# Reading side-chain swaps in a minibinder for a bacterial AAA_3 ATPase

The target is a bacterial AAA_3 ATPase, or possibly one domain of it: MLERGEVTPCLSAPDLARLREALGLIRVTDQLIEYVVQVVRRTRTDDNVLVGAGPRATQSLLRASRAWAALAGRDFVSPDDVRAVALPVIEHRLLLRPESELEGMRASEVLDRILHEVPVPR

The starting design is a 65-residue minibinder: SVEEEKKNKRESLKHYLKSKNVEGILQVMLLVQILIKENEGTEEGEEFKELFEELKELFEEYKNS

Modelled complex:
């Protein structure tokens, strides 16, 4: 582990405690969790996508959305927060079909469509 | 050597961010925001404000790469 992948120093214990406390205050509804789950699932069934995002992407998107909301000073995650971070979280986890790439399709276009197709919770 | 320790922490945080992990970038941005509040009115707080601006630029670069 240390010789393989620890490129950066670990955050200190006080730093981790600060983050856990701040992020723990950020509410996420069950409906929004389901929205995120469905968005990630749709990346795996989209006609333009050869390999979609997996369940780890769901967790990453939820954590990133919490951080985004917290940075904005809110104590809850909104669908707009999910949209704000979805592309950078998911883009590298998508492999588009070669024929779709040749036609000029981009991961951002696929993801944007999915974000709008999955019903947004109120 | 206090200044060296502060500089080392800033460099460690920047190095931590060289991973292609957007959630990590956002978490460090949040941590720095908290540290700014804890160090309001000090030289350390001003240095964290500078770091926060650097992190915002890094996040935008990551988004566009």

The target's site combines a loop around Pro9 with a helical surface, where nonpolar Leu19, Leu23, Ala64, Trp68 and Leu71 are accompanied by charged Asp15, Arg18 and Arg63. The binder lays helix 2 across this surface, with helices 1 and 3 adding contacts. Every structure and binding effect described here is computed rather than measured.

Each round alters the best design so far and is compared with it. Residues belong to the binder unless identified as the target's.

## Round 1: V22L and Q33L

Should V22L with Q33L count as a gain in binding? No, predicted binding falls sharply, and no reliable pose emerges. On helix 2, Val22 normally rests on the target's Pro88, while Gln33 hydrogen-bonds to the backbone of the target's Leu71. Leucine cannot make that bond and may crowd position 22, so either swap could be responsible.

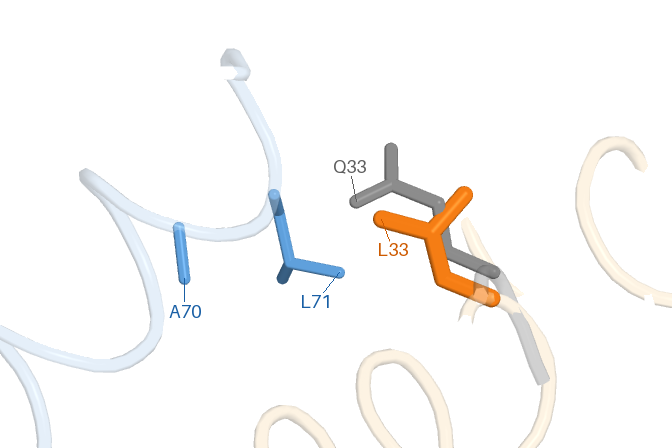
Q33L beside the target's Ala70 and Leu71, with the old side chain gray, the new one orange and target residues blue. The close-ups each come from a single predicted structure, whose polar contacts are dashed; a bond that most other predictions lack is treated as absent in the text.

## Round 2: K9R and Y16L

Do K9R and Y16L sacrifice binding strength? No, predicted strength is preserved. Helix 1 gives up the salt bridge from Lys9 to the target's Asp15 and the faint touch of Tyr16 on its Pro9. Neither seems essential at this stage, and the swaps are not kept.

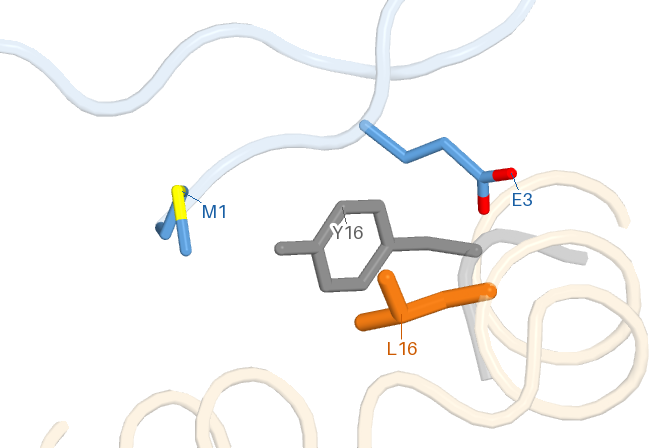
Y16L near the target's Met1 and Glu3, with the old binder laid onto the new pose.

## Round 3: S12A and Y62S

Were the binder to carry S12A and Y62S, how would it fare? Likely on par with the best design so far. Position 12 in helix 1 trades the target's Pro9 for its Cys10, and position 62 in helix 3 has no lasting contact either way. The starting design stays.

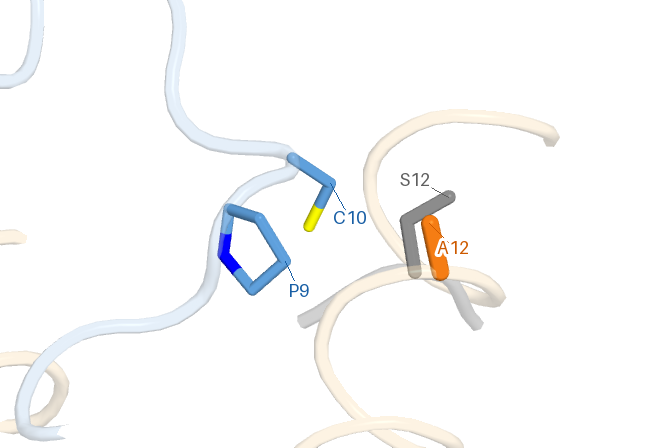
S12A beside the target's Pro9 and Cys10.

## Round 4: L26K and F52P

Is a colleague right to expect poorer binding from L26K with F52P? Yes, the prediction is far worse, with no dependable pose. Leu26 in helix 2 normally sits against the target's Ala64 and Trp68, and Phe52 in helix 3 against its Leu71. Burying a charge is costly and proline disrupts helices, so both swaps are suspect.

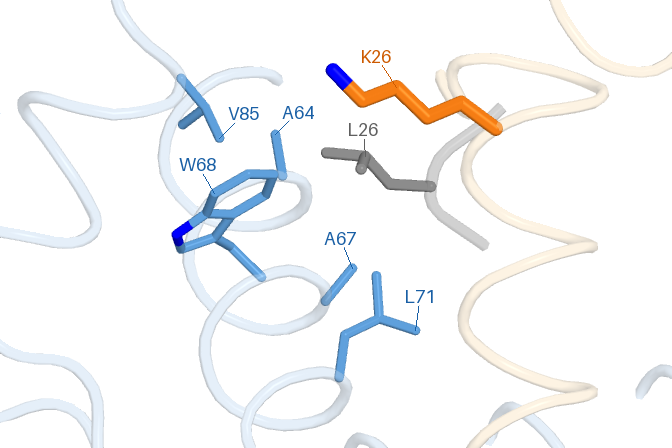
L26K among the target's Ala64, Trp68 and Leu71, with the variant laid onto the earlier pose.

## Round 5: L26T and F59M

Is L26T with F59M a gain-of-binding variant? No, it loses heavily in predicted binding and finds no convincing pose. Leu26 and helix 3's Phe59 both cover the target's Trp68. A short, polar threonine and a flexible methionine probably cover that ring less well, though their effects cannot be separated.

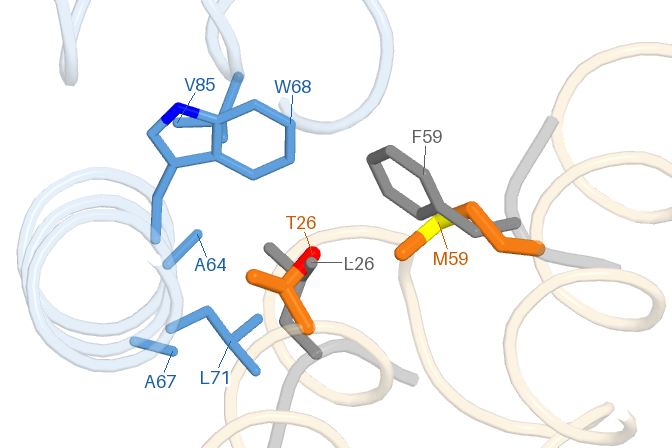
L26T and F59M near the target's Ala64 and Trp68, with the variant laid onto the earlier pose.

## Round 6: K9R and Q33E

Do K9R and Q33E cost binding strength? Yes, the predicted loss is large. The pose shifts, Arg9 only grazes the target's Asp15, and Glu33 scarcely reaches its Ala70 and Leu71. Like leucine, charged glutamate cannot donate a hydrogen bond to the target's backbone. Since K9R was tolerated in round 2, Q33E is the likelier cause.

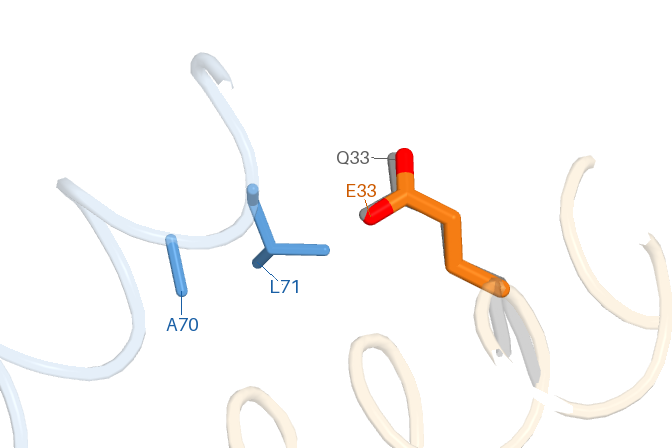
Q33E beside the target's Ala70 and Leu71.

## Round 7: L35V

How would the binder fare with L35V? Likely far worse. Leu35 in helix 2 lies along the target's Arg18, which the shorter valine no longer holds. Lys9 also loses its salt bridge, and Leu31 leaves the target's Arg18 and Leu19. Valine's branching suits helices poorly, which may explain the wider disturbance.

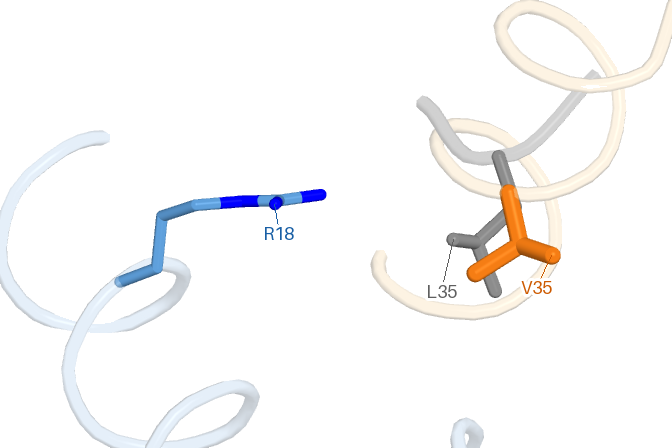
L35V beside the target's Arg18.

## Round 8: L17A

Is it true that the L17A variant binds more poorly? No, it is predicted to bind more strongly. Neither side chain at this helix 1 position holds the target, but Tyr62 now meets the target's His92. The smaller alanine may let the helices settle differently. L17A is carried forward.

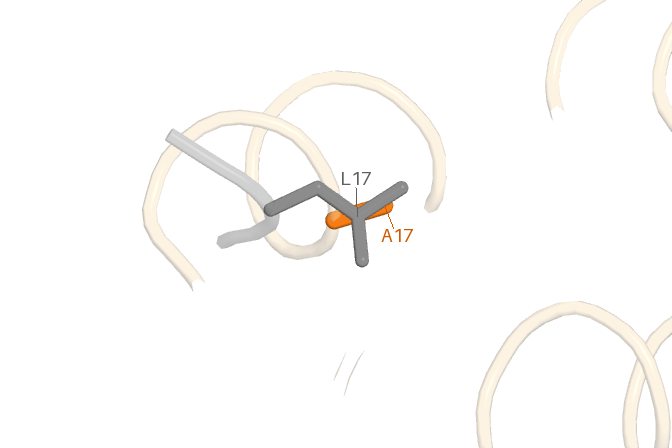
L17A, with no target residue close enough to be drawn.

## Round 9: E23A and F59K

Should E23A with F59K be considered a gain? No, it loses predicted binding. Glu23 in helix 2 hydrogen-bonds to the target's Ser60 and pairs with its Arg63, and alanine does neither. Lys59 barely reaches the target's Trp68, and Leu26 slips off its Ala64. Both polar and nonpolar contacts suffer, so neither swap takes sole blame.

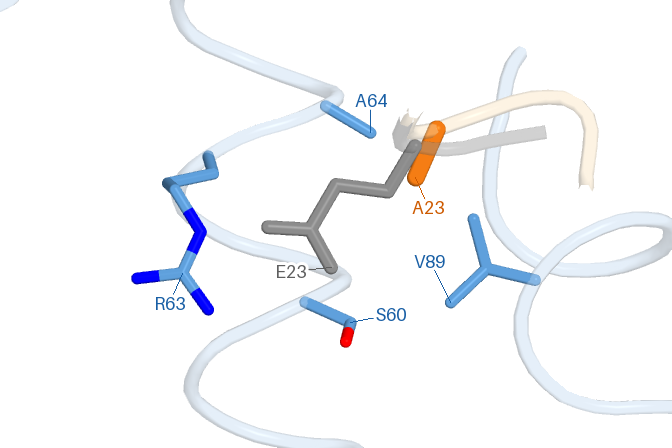
E23A near the target's Ser60, Arg63, Ala64 and Val89.

## Round 10: L13M and Y62R

Do L13M and Y62R sacrifice strength? No, predicted strength improves. Met13 in helix 1 only brushes the target's Leu11, and Arg62 abandons the packing of Tyr62 on the target's Pro88 and His92. The contacts do not explain the gain, and neither swap is isolated. Both are carried forward alongside L17A.

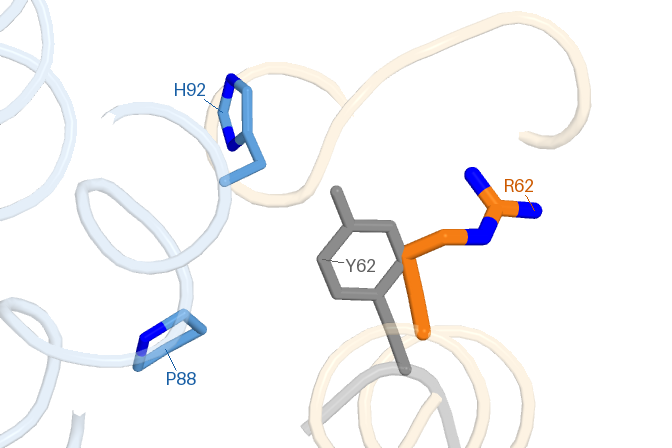
Y62R near the target's Pro88 and His92.

## Round 11: K9Y and L26F

Were the binder to carry K9Y and L26F, how would it compare? Likely far worse. Tyr9 replaces the salt bridge to the target's Asp15 with a hydrogen bond. Phe26 reaches the target's Ala67, Trp68, Leu71 and Val85 but leaves its Ala64. Tyr16, by now settled on the target's loop, loses Cys10 and Leu11 there. The larger rings may push the binder out of its fit.

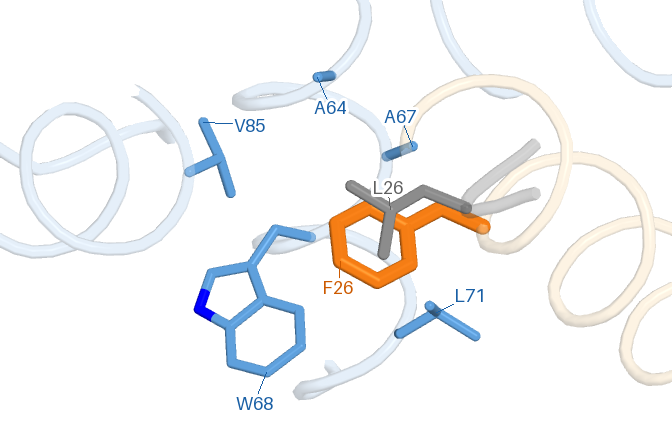
L26F among the target's Ala64, Ala67, Trp68, Leu71 and Val85.

## Round 12: Y16A and Q27G

Would a colleague be right that Y16A with Q27G weakens binding? Yes, according to the prediction. Tyr16 spans the target's Pro9, Cys10 and Leu11, whereas alanine reaches only Cys10. In helix 2, Gly27 gives up most of glutamine's packing on the target's Leu19 and Leu23. Both swaps remove surface, and glycine may also loosen the helix.

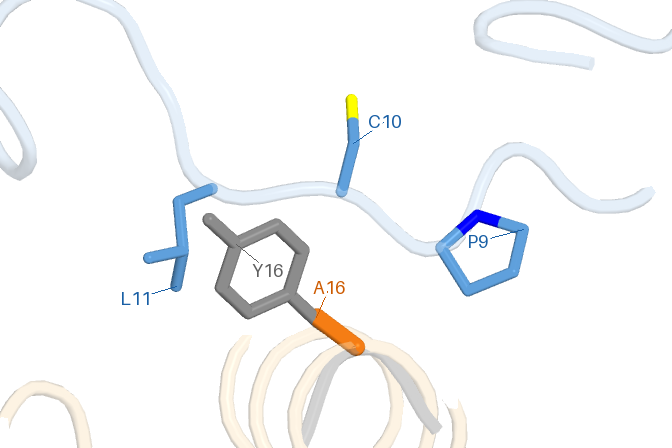
Y16A beside the target's Pro9, Cys10 and Leu11.

## Round 13: K9R

Is K9R alone a gain-of-binding variant? No, its predicted effect is neutral. Arginine keeps the salt bridge to the target's Asp15 but comes near the like charge of its Arg18, from which Leu35 slips away. Either basic residue seems to serve, and Lys9 stays.

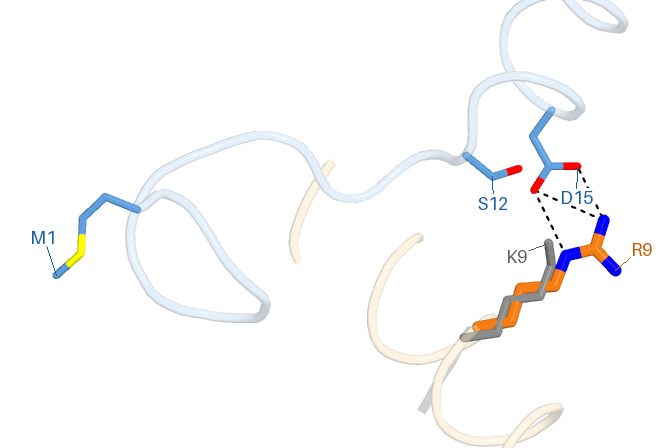
K9R near the target's Met1, Ser12 and Asp15.

## Round 14: H15E

Does H15E give up binding strength? No, the computed strength holds. His15 in helix 1 rests on the target's Pro9, which glutamate only grazes, so that contact appears to matter little. The swap is not kept.

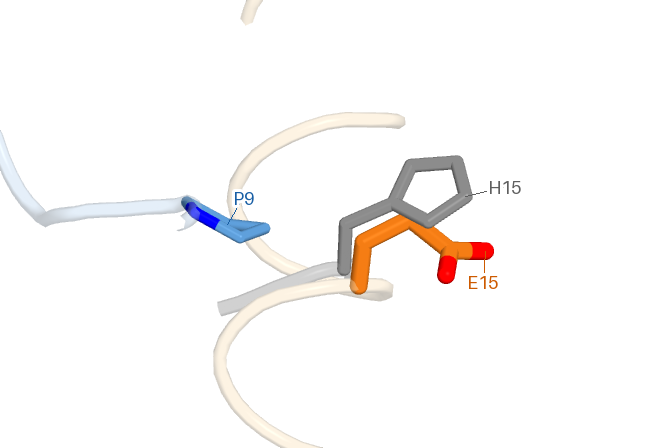
H15E beside the target's Pro9.

## Round 15: E23A and L31N

How would the binder do with E23A and L31N? Likely worse than the best design so far. Ala23 again forfeits the bonds to the target's Ser60 and Arg63. In helix 2, Asn31 hydrogen-bonds to the target's Asp15 and Arg18 but loses leucine's contact with its Leu11. The new bonds apparently do not offset the combined losses.

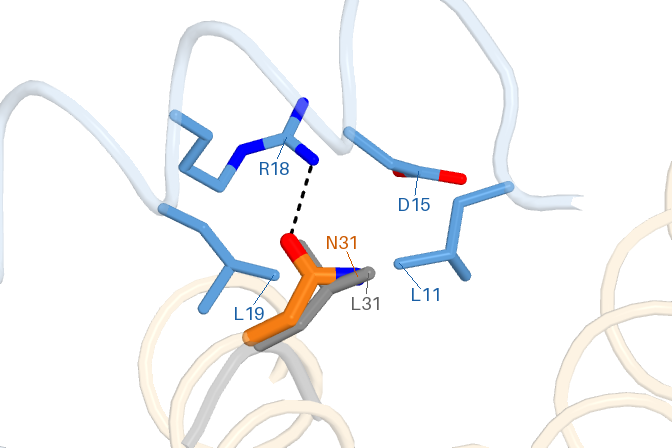
L31N among the target's Leu11, Asp15, Arg18 and Leu19.

## Round 16: K9R and L35S

Is it true that K9R with L35S binds more poorly? No, predicted binding is comparable, and the swaps are not kept. Arg9 still pairs with the target's Asp15, while Ser35 lets go of its Arg18. That packing therefore looks dispensable here. The loss in round 7 may reflect valine's shape or the earlier design it was placed in.

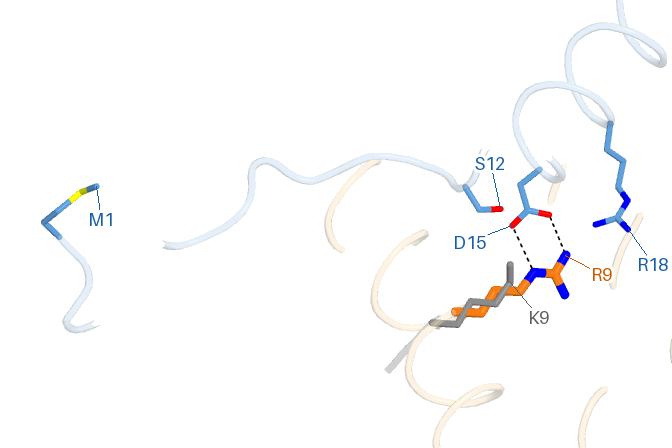
K9R near the target's Asp15 and Arg18.

## Round 17: Y16K

Should Y16K count as a gain? No, predicted binding drops. Lysine still reaches the target's Pro9 and Cys10 but misses its Leu11, and Gln27 leaves its Leu23. A broad ring probably covers this loop better than a slender, charged chain. Round 2 tolerated leucine here, but Tyr16 then hardly touched the loop.

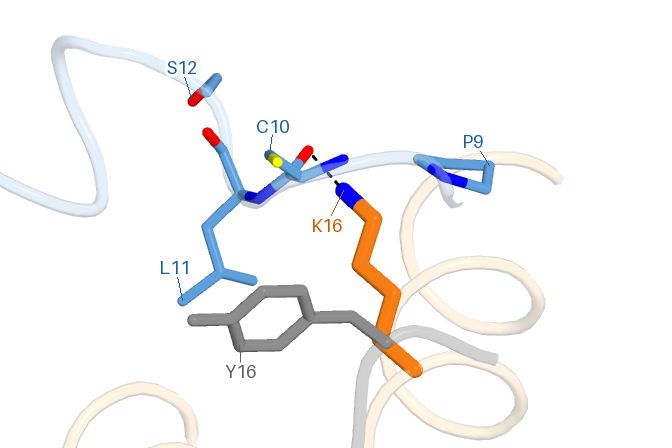
Y16K beside the target's Pro9, Cys10 and Leu11.

## Round 18: E5V and L31Y

Do E5V and L31Y sacrifice strength? Yes, predicted strength falls. Position 5 in helix 1 holds no target residue either way, which points tentatively to L31Y. Like asparagine, tyrosine gains hydrogen bonds to the target's Asp15 and Arg18 while losing its Leu11. Leu35 also comes away from the target's Arg18.

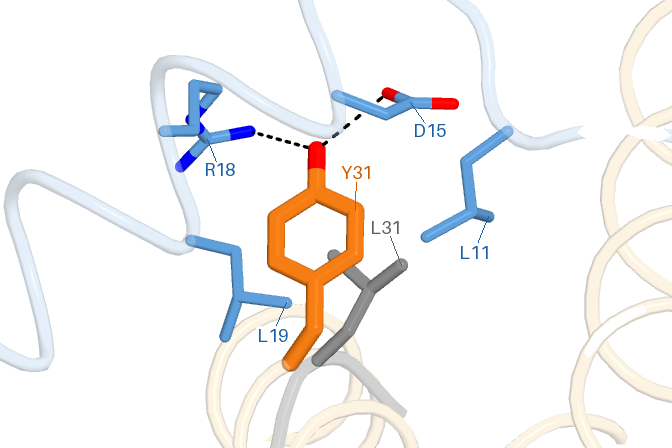
L31Y among the target's Leu11, Asp15, Arg18 and Leu19.

## What this target wants from a binder

The best design overall carries L13M, L17A and Y62R, and is predicted to bind far better than the start: SVEEEKKNKRESMKHYAKSKNVEGILQVMLLVQILIKENEGTEEGEEFKELFEELKELFEERKNS

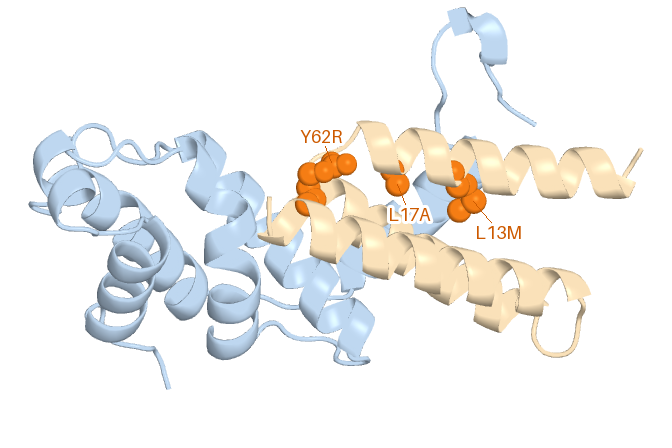
The final complex, with the target pale blue, the binder pale orange and the side chains that differ from the start as orange spheres.

None of the retained swaps packs firmly on the target, so their benefit is probably indirect. Helix 2 carries most of the interface. The predictions favor a nonpolar center, with Leu26 on the target's Ala64 and Trp68, and Leu30 on its Leu19, Leu23, Ala70 and Leu71. Met29, Phe52 and Phe59 complete the cover of the target's Leu71 and Trp68.

Around that center, they favor an acidic residue at 23 for the target's Ser60 and Arg63, and a hydrogen-bond donor such as Gln33 for its Leu71 backbone. Tyr16 and Leu31 suit the target's loop at Leu11, while Glu38 pairs with its Arg18. Position 9 accepts lysine or arginine, and position 15 tolerates glutamate.

The predictions disfavor charged, smaller or bulkier replacements for Leu26, polar replacements for Leu31, lysine at 16, valine at 35, and removing the polar bonds at 23 or 33. Much of this evidence comes from paired swaps, so it is firmest where different variants at one position agree.